Tuning a nanobody against a DUF3343 domain-containing protein

The target is a DUF3343 domain-containing protein from Dethiosulfovibrio.

Target sequence: MSEKAYALFQTQSDAQRLHRVLREREISHDVSPTPRDLSRSCGMALRFSITEVTAVSRIAESIKVPIEIAKSPDPPRLGKSSSINVPV

Starting nanobody, numbered sequentially like the target: QVQLQESGGGLVQPGGSLRLSCAASGSISGVLQMGWYRQTPGNQRELVATIYDNGITKYADSLKGRFTISRENAENTVYLQMNSLKPEDTAIYYCKYRGFEPGDPIPSYWGQGTQVTVSS

Predicted starting complex, target first:
Amino acid sequence: MSEKAYALFQTQSDAQRLHRVLREREISHDVSPTPRDLSRSCGMALRFSITEVTAVSRIAESIKVPIEIAKSPDPPRLGKSSSINVPV
Amino acid sequence: QVQLQESGGGLVQPGGSLRLSCAASGSISGVLQMGWYRQTPGNQRELVATIYDNGITKYADSLKGRFTISRENAENTVYLQMNSLKPEDTAIYYCKYRGFEPGDPIPSYWGQGTQVTVSS
């Protein structure tokens, strides 16, 4: 069971820039709508395992994309598995 | 470049213990993950145990709590304590390092492997 974290962005352009670099570097993540509790940011977020927070943060810093990291609670995955793969 | 130095392998009787160590040196600006994989002839390397920079550990399900990974941050060294060894644990054990180097994204390095043999 792994906890998830989100990278939150000021703009969709920034989110798309980091997403592209993470894909190029094969850092496992999903594109996700920004969770409703975090609605102060742009609507596009990146979601990844808590074990990747340092890697994502260091890459964002190196390409000068400002991000905020938010941790998500580790909820059970009941009955919603079909929608998990869509944002990827 | 990062160099990995593995030690602690060898021949041991069933039920015995070994402690593997792997020290990373060289051009290191951050360690993200270190761990151990093992390989038998004709098979792919399989995860044994890994530890991340935030302290989270993961183990292969088949180990049943017999192995413990730990890390010594000041020396970029990871250990694998292997207890209650069985003949099926016989393999080459490889250290894996994943980190952040100056100028490089997130490279991975493998050690050269250390043989563990569990036999009467």
């Amino acid at each position: 069971m792994s906890e998830k974290a989100y990278a939150l962005f000021q703009t969709q352009s920034d989110a798309q820039r980091l997403h592209r670099v993470l894909r190029e570097r094969e850092i496992s993540h999903d594109v996700s709508p920004t969770p409703r509790d975090l609605s102060r940011s742009c609507g596009m977020a990146l979601r990844f395992s808590i074990t990747e927070v340092t890697a994502v943060s260091r890459i964002a810093e190196s390409i000068k994309v400002p991000i905020e990291i938010a941790k998500s609670p580790d909820p059970p995955r009941l009955g919603k598995s079909s929608s998990i793969n869509v944002p990827v | 470049q990062v160099q990995l130095q593995e030690s602690g392998g060898g021949l041991v009787q069933p039920g015995g213990s070994l402690r593997l160590s792997c020290a990373a040196s060289g051009s290191i600006s951050g360690v993200l993950q270190m761990g151990w994989y093992r390989q038998t002839p004709g098979n792919q390397r399989e995860l044994v145990a890994t530890i991340y920079d935030n302290g989270i550990t993961k183990y292969a399900d088949s180990l049943k709590g017999r192995f413990t990974i730990s890390r010594e941050n000041a020396e970029n060294t990871v250990y694998l304590q292997m207890n209650s060894l069985k003949p099926e644990d016989t393999a080459i054990y490889y250290c894996k390092y994943r980190g952040f180097e100056p100028g490089d994204p997130i490279p991975s390095y493998w050690g050269q492997g250390t043989q563990v043999t569990v036999s009467s």

Every structure and outcome here is a computed prediction, with no measured affinity behind it.

What happens to binding when the nanobody carries P105F in CDR3?

Result: Binding is predicted to improve, and this mutant becomes the baseline. P105 rests against the target's R25, whereas F105 finds no lasting partner. The binder settles differently: the backbone of its D104 gains a hydrogen bond to R25, while its I106 leaves the target's I27. The benefit may come from releasing proline's constraint on the loop.

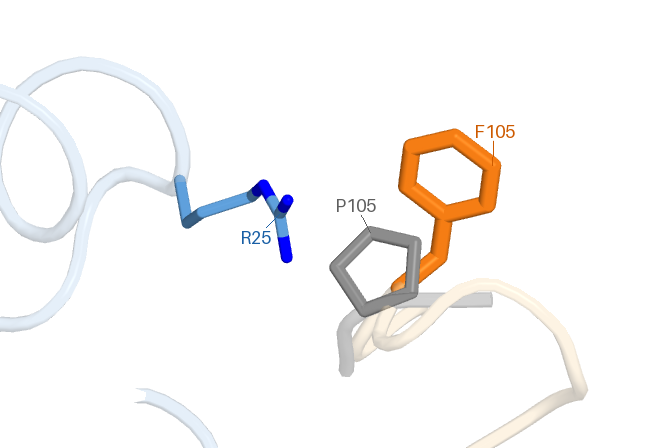
P105F near the target's R25, with the old side chain gray, the new one orange and target residues blue. Throughout, dashed lines are the polar contacts of just the one model drawn; the text counts only contacts that most of the models share.

Which binds more tightly, the F100Y mutant in CDR3 or the baseline?

Result: The baseline, according to the prediction. F100 lies against T54, A55 and R58 on a target helix, and with tyrosine the binder cannot be placed reliably. The only addition is a hydroxyl, which may be too bulky or too polar for this spot.

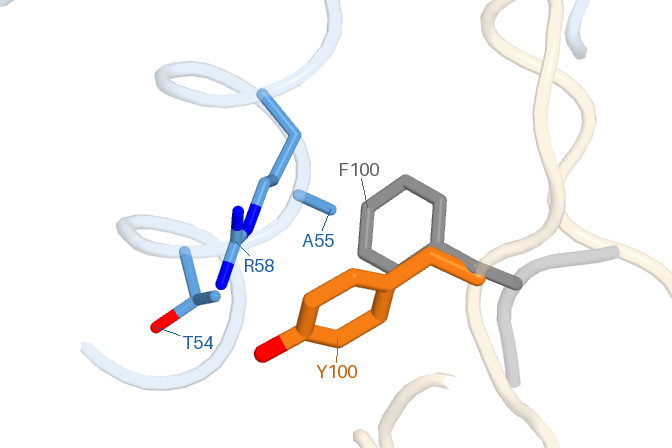
F100Y beside the target's T54, A55 and R58.

How does a mutant with L32D in CDR1 and G103I and D104T in CDR3 stack up against the baseline?

Result: Far behind it in predicted binding, with no dependable binding position. In the baseline, L32 covers the target's T54 and A55, G103 has no regular partner, and D104 hydrogen-bonds to the target's R25 and S62. Putting a charge against a methyl-bearing patch is plausibly costly, but any of the substitutions could be responsible.

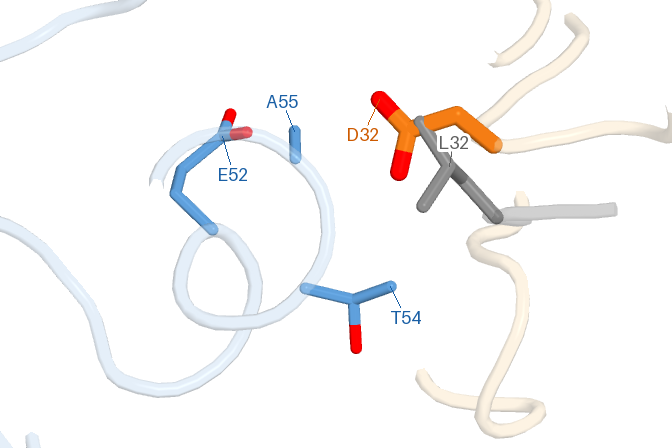
L32D with the target's E52, T54 and A55.

How do Q33N in CDR1 and D104V in CDR3 together affect the bound state?

Result: It is predicted to be strongly destabilised, and its geometry becomes uncertain. Q33 has no consistent contact to lose. D104 bonds to the target's R25 through its backbone and also to S62, and valine has no polar side chain to offer. That may matter, though the two substitutions cannot be separated here.

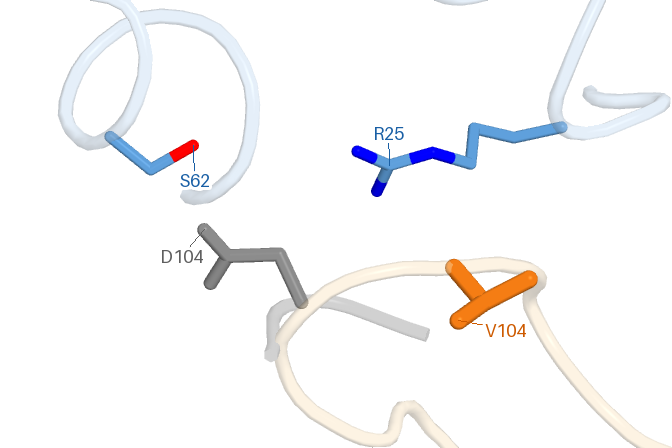
D104V laid onto the earlier design's pose, with the target's R25 and S62.

Does combining Y52H in CDR2 with F100S and I106T in CDR3 make a weaker binder?

Result: Yes, a much weaker one is predicted, with no convincing complex. On the target, Y52 normally meets T51, F100 meets T54, A55 and R58, and I106 meets A55 and I59. All three replacements are more polar, so the mutant probably gives up much of the nonpolar surface facing this helix.

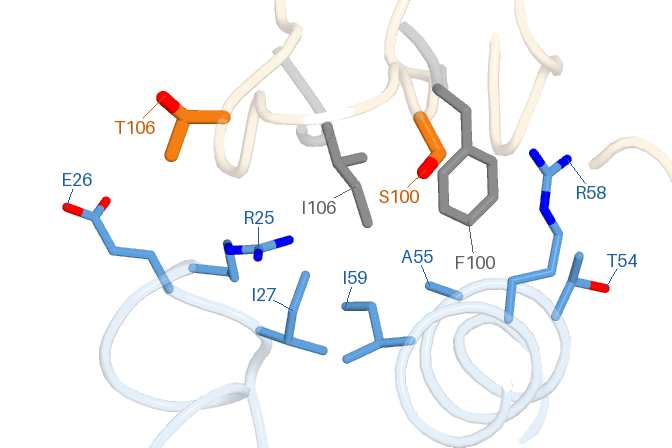
F100S and I106T laid onto the earlier design's pose, with target residues including A55, R58 and I59.

Is the mutant carrying Q33N, G103P and D104V a poorer binder than the baseline?

Result: No, it is predicted to bind better and becomes the baseline. N33, like Q33, holds no steady contact. Where G103 had no partner, the P103 backbone accepts a hydrogen bond from the target's S62. V104 trades the hydrogen bonds of D104 for nonpolar contact with the target's V21 and R25. As the binder repositions, its D53, F100 and I106 pick up packing against the target's T54, I59 and I27, respectively.

Q33N and D104V fared badly without G103P, so the proline makes the difference in this combination. It may hold the loop in a shape that lets valine reach the target.

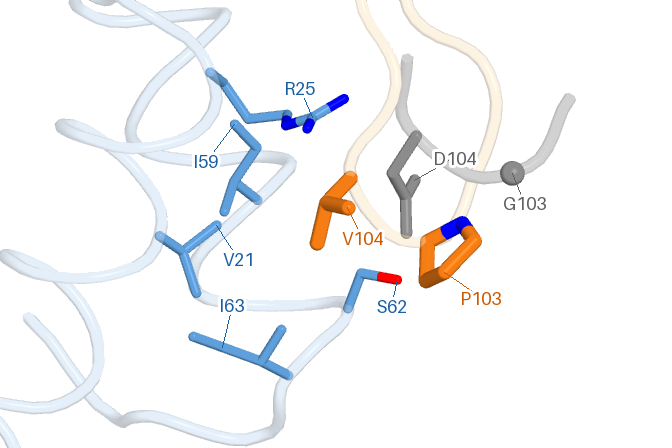
D104V and G103P with the target's V21, R25, I59, S62 and I63.

What does V104P in CDR3 do to binding?

Result: Binding probably deteriorates, so valine stays. V104 nestles against the target's V21 and R25, while P104 touches I59 and makes a backbone hydrogen bond to R25. The binder's L32 gains contact with the target's R58, but P103 loses its bond to S62 and I106 loses I27. Another proline seems to bend the loop away from a better arrangement.

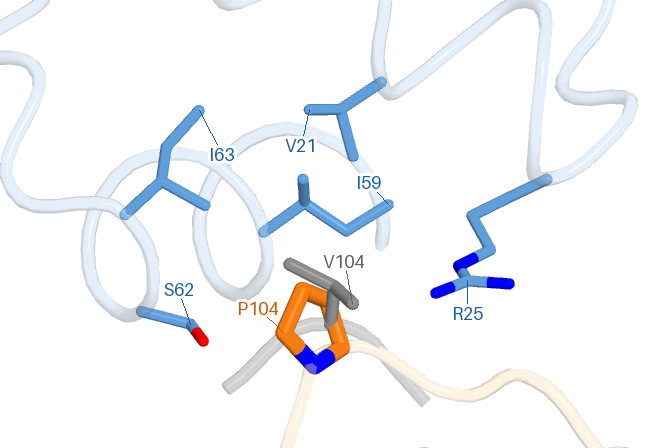
V104P with the target's V21, R25, I59, S62 and I63.

Between the baseline and a mutant with S29L in CDR1 and F100M in CDR3, which holds the target more tightly?

Result: The baseline, by a wide predicted margin. S29 grazes the target's R58, and L29 makes no lasting contact. M100 keeps phenylalanine's partners, the target's R58 and I59, and the binder's V104 even adds I59. These contacts do not explain so large a drop. Flexible methionine may stand in poorly for a flat ring, but S29L could also contribute.

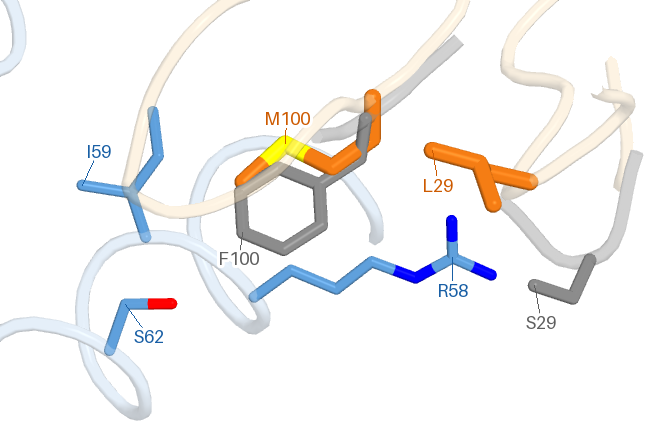
F100M and S29L with the target's R58, I59 and S62.

Where does F100L alone stand against the baseline?

Result: Behind it in predicted binding. F100 spans the target's R58 and I59, whereas L100 keeps only R58. Being hydrophobic is apparently not enough here: the ring probably supplies the reach and flat face needed to cover both.

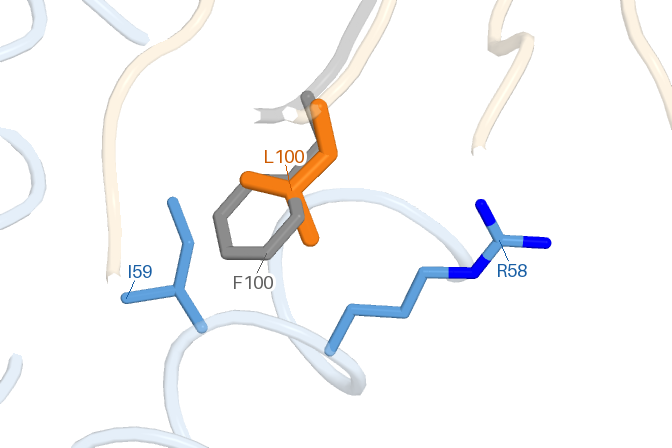
F100L with the target's R58 and I59, the old binder laid onto the new pose.

What is the impact of F100A with I106V, both in CDR3, on the bound state?

Result: It is predicted to be destabilised. A100 only brushes the target's R58, and V106 keeps the target's I27, but neither reaches I59 as the larger residues do. Trimming both side chains probably leaves that hydrophobic residue poorly covered, though their shares of the loss are unknown.

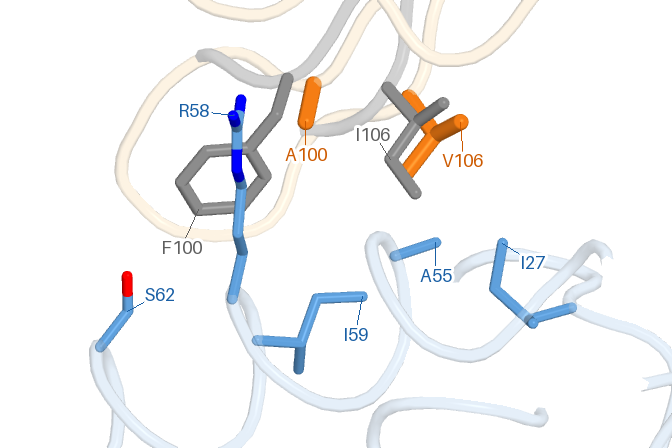
I106V and F100A with the target's I27, A55, R58, I59 and S62.

Do S29R in CDR1 and P102L in CDR3 weaken binding?

Result: Yes, the prediction is for a weaker binder. R29 loses serine's glancing contact with the target's R58, L102 skims the target's S62 just as proline does, and the binder's V104 gains I59. Such small changes leave the cause unclear. Repulsion between the arginines and a looser loop are both possibilities.

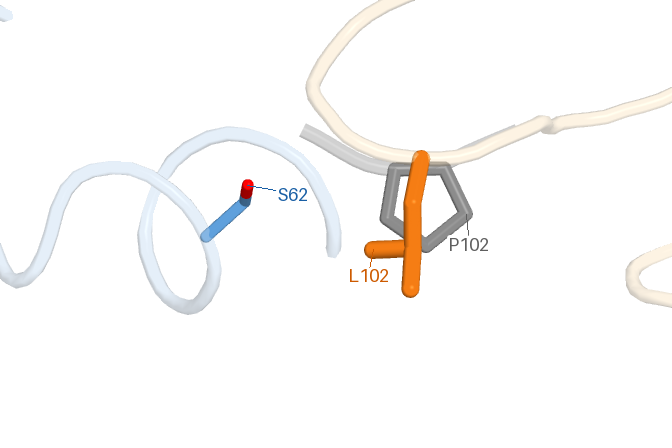
P102L beside the target's S62.

Is a mutant with I56V in CDR2 and P103R in CDR3 a poorer binder than the baseline?

Result: Yes, far poorer in the prediction, which no longer settles on a complex. I56 normally leans on the target's I50 and T51, and valine has less reach. P103R replaces the rigid residue whose backbone bonds to the target's S62, and brings positive charge toward a surface bearing R25 and R58. Either substitution could hurt.

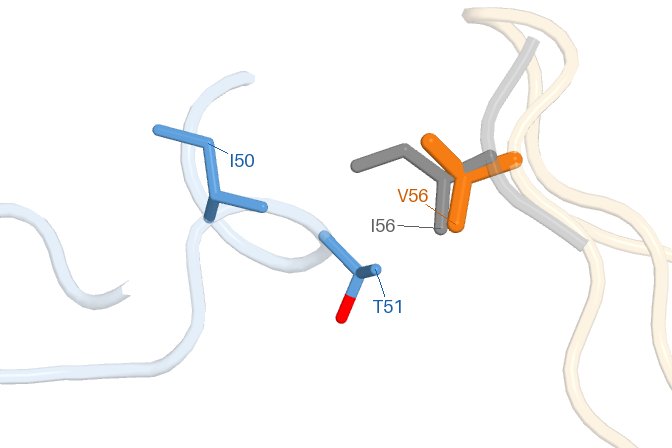
I56V with the target's I50 and T51.

What happens when the binder carries L32Y, I56A and F100L, one in each CDR?

Result: Predicted binding deteriorates sharply, and the binder's placement becomes unreliable. In the baseline, L32 sits on the target's T54 and A55, I56 on I50 and T51, and F100 on R58 and I59. F100L alone costs less, suggesting that crowding from tyrosine, lost packing from alanine, or both add to the damage.

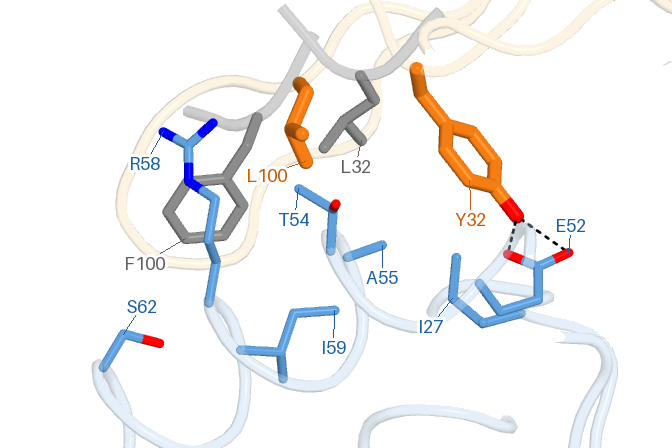
L32Y and F100L with target residues including T54, A55, R58 and I59.

Which binds more tightly, the baseline or a mutant with R98Y and F100S in CDR3?

Result: The baseline is predicted to be far tighter, and the mutant yields no trustworthy arrangement. R98 forms a salt bridge with the target's E52 that neutral tyrosine cannot reproduce. Serine also removes the ring covering the target's R58 and I59, so the salt bridge's own worth is not isolated.

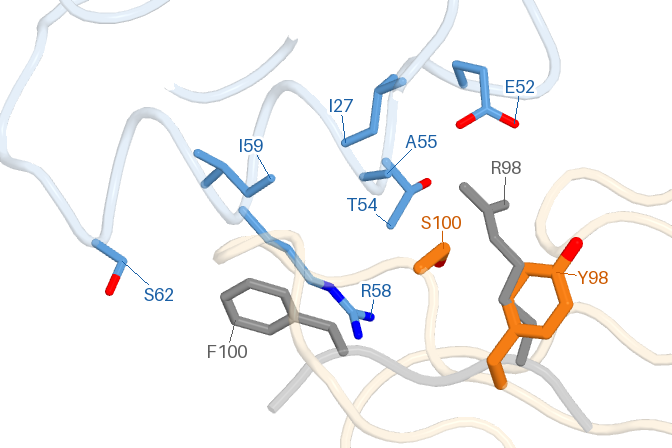
R98Y and F100S laid onto the earlier design's pose, with target residues including E52, R58 and I59.

How does a mutant with I28T and V31F, both in CDR1, compare with the baseline?

Result: It is ahead in predicted binding and becomes the baseline. Neither position touches the target consistently, before or after, so direct contacts do not explain the gain. The pair might influence the shape of CDR1, which carries L32, but neither substitution can be credited alone.

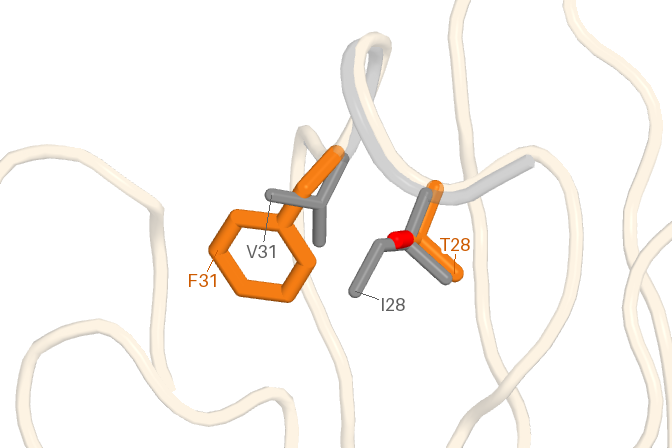
V31F and I28T, with no target residue close enough to be drawn.

How does F105Y in CDR3 affect the bound state?

Result: Its predicted stability is essentially unaltered, and the baseline keeps phenylalanine. In this background F105 lies against the target's R25, and Y105 does the same. The ring presumably provides the contact, with the hydroxyl tolerated here in a way it is not at binder position 100.

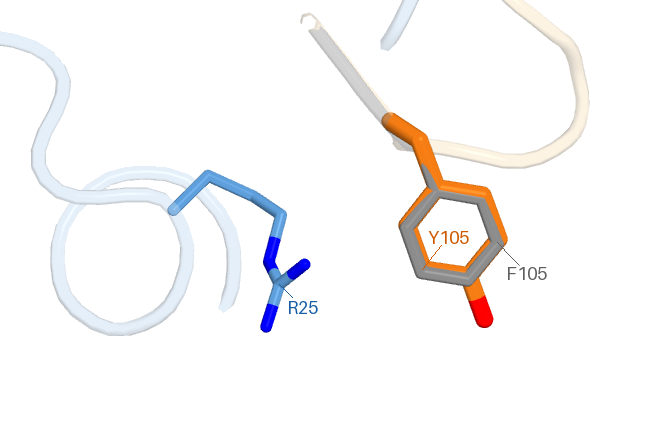
F105Y beside the target's R25.

Do P103Q and I106V in CDR3 make this a weaker binder?

Result: Yes, it is predicted to be much weaker. Q103 loses the backbone bond to the target's S62 and only grazes R25. V106 holds none of isoleucine's contacts with the target's I27, A55 and I59. The binder's V104 also leaves V21 and R25, and its I56 leaves I50, which a new backbone bond from binder E101 to R25 does not offset. Such widespread losses suggest a rearranged loop, though either substitution could contribute.

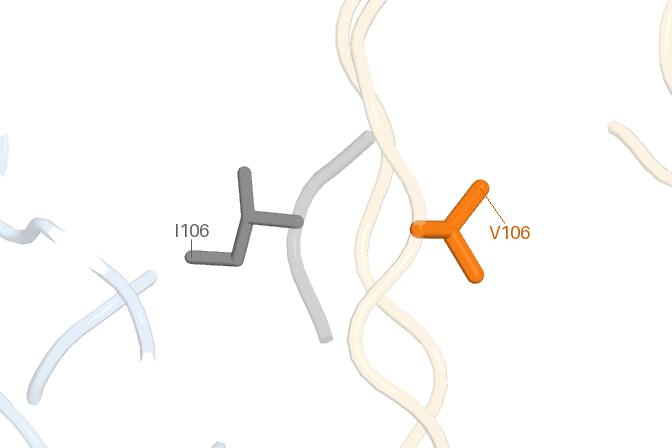
I106V with the old binder laid onto the new pose and no target residue close enough to be drawn.

The best design overall carries I28T, V31F, Q33N, G103P, D104V and P105F. It is predicted to bind far better than the starting nanobody, with a confidently modelled interface.

Final sequence: QVQLQESGGGLVQPGGSLRLSCAASGSTSGFLNMGWYRQTPGNQRELVATIYDNGITKYADSLKGRFTISRENAENTVYLQMNSLKPEDTAIYYCKYRGFEPPVFIPSYWGQGTQVTVSS

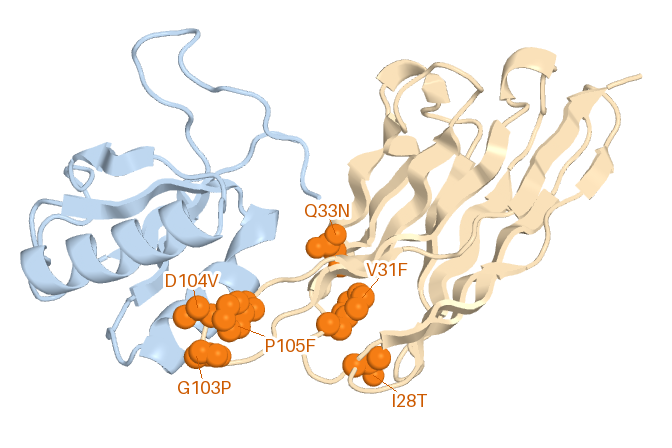
The final complex, with the target pale blue, the binder pale orange and side chains that differ from the start as orange spheres.

For this target, the predictions favor nonpolar coverage of the helix from I50 to I63. The binder's I56 meets I50 and T51, Y52 meets T51, L32 covers T54 and A55, and F100 spans R58 and I59. Phenylalanine is best supported at position 100, since tyrosine and leucine each fall short on their own. A full-sized isoleucine at 106 bridges the target's I27, A55 and I59.

At the CDR3 tip, they favor proline at 103, its backbone bonded to the target's S62, together with valine at 104 against V21 and R25. Either phenylalanine or tyrosine suits 105, also beside R25. In CDR1, T28 and F31 are favored as a pair, for reasons the contacts do not reveal.

The final model also has polar anchors: binder R98 pairs with the target's E52, D53 hydrogen-bonds to T54, and N33 bonds to the backbone of V88. The binder's Y52 and K58 rest against the target's P87, and R98 against V88. None of these residues is tested alone.

The predictions argue against proline at binder position 104, against replacing P103, and against making the main nonpolar contacts smaller or more polar, although much of that evidence comes from combined substitutions. They also favor judging CDR3 changes together, since D104V with Q33N pays off only once P103 accompanies them.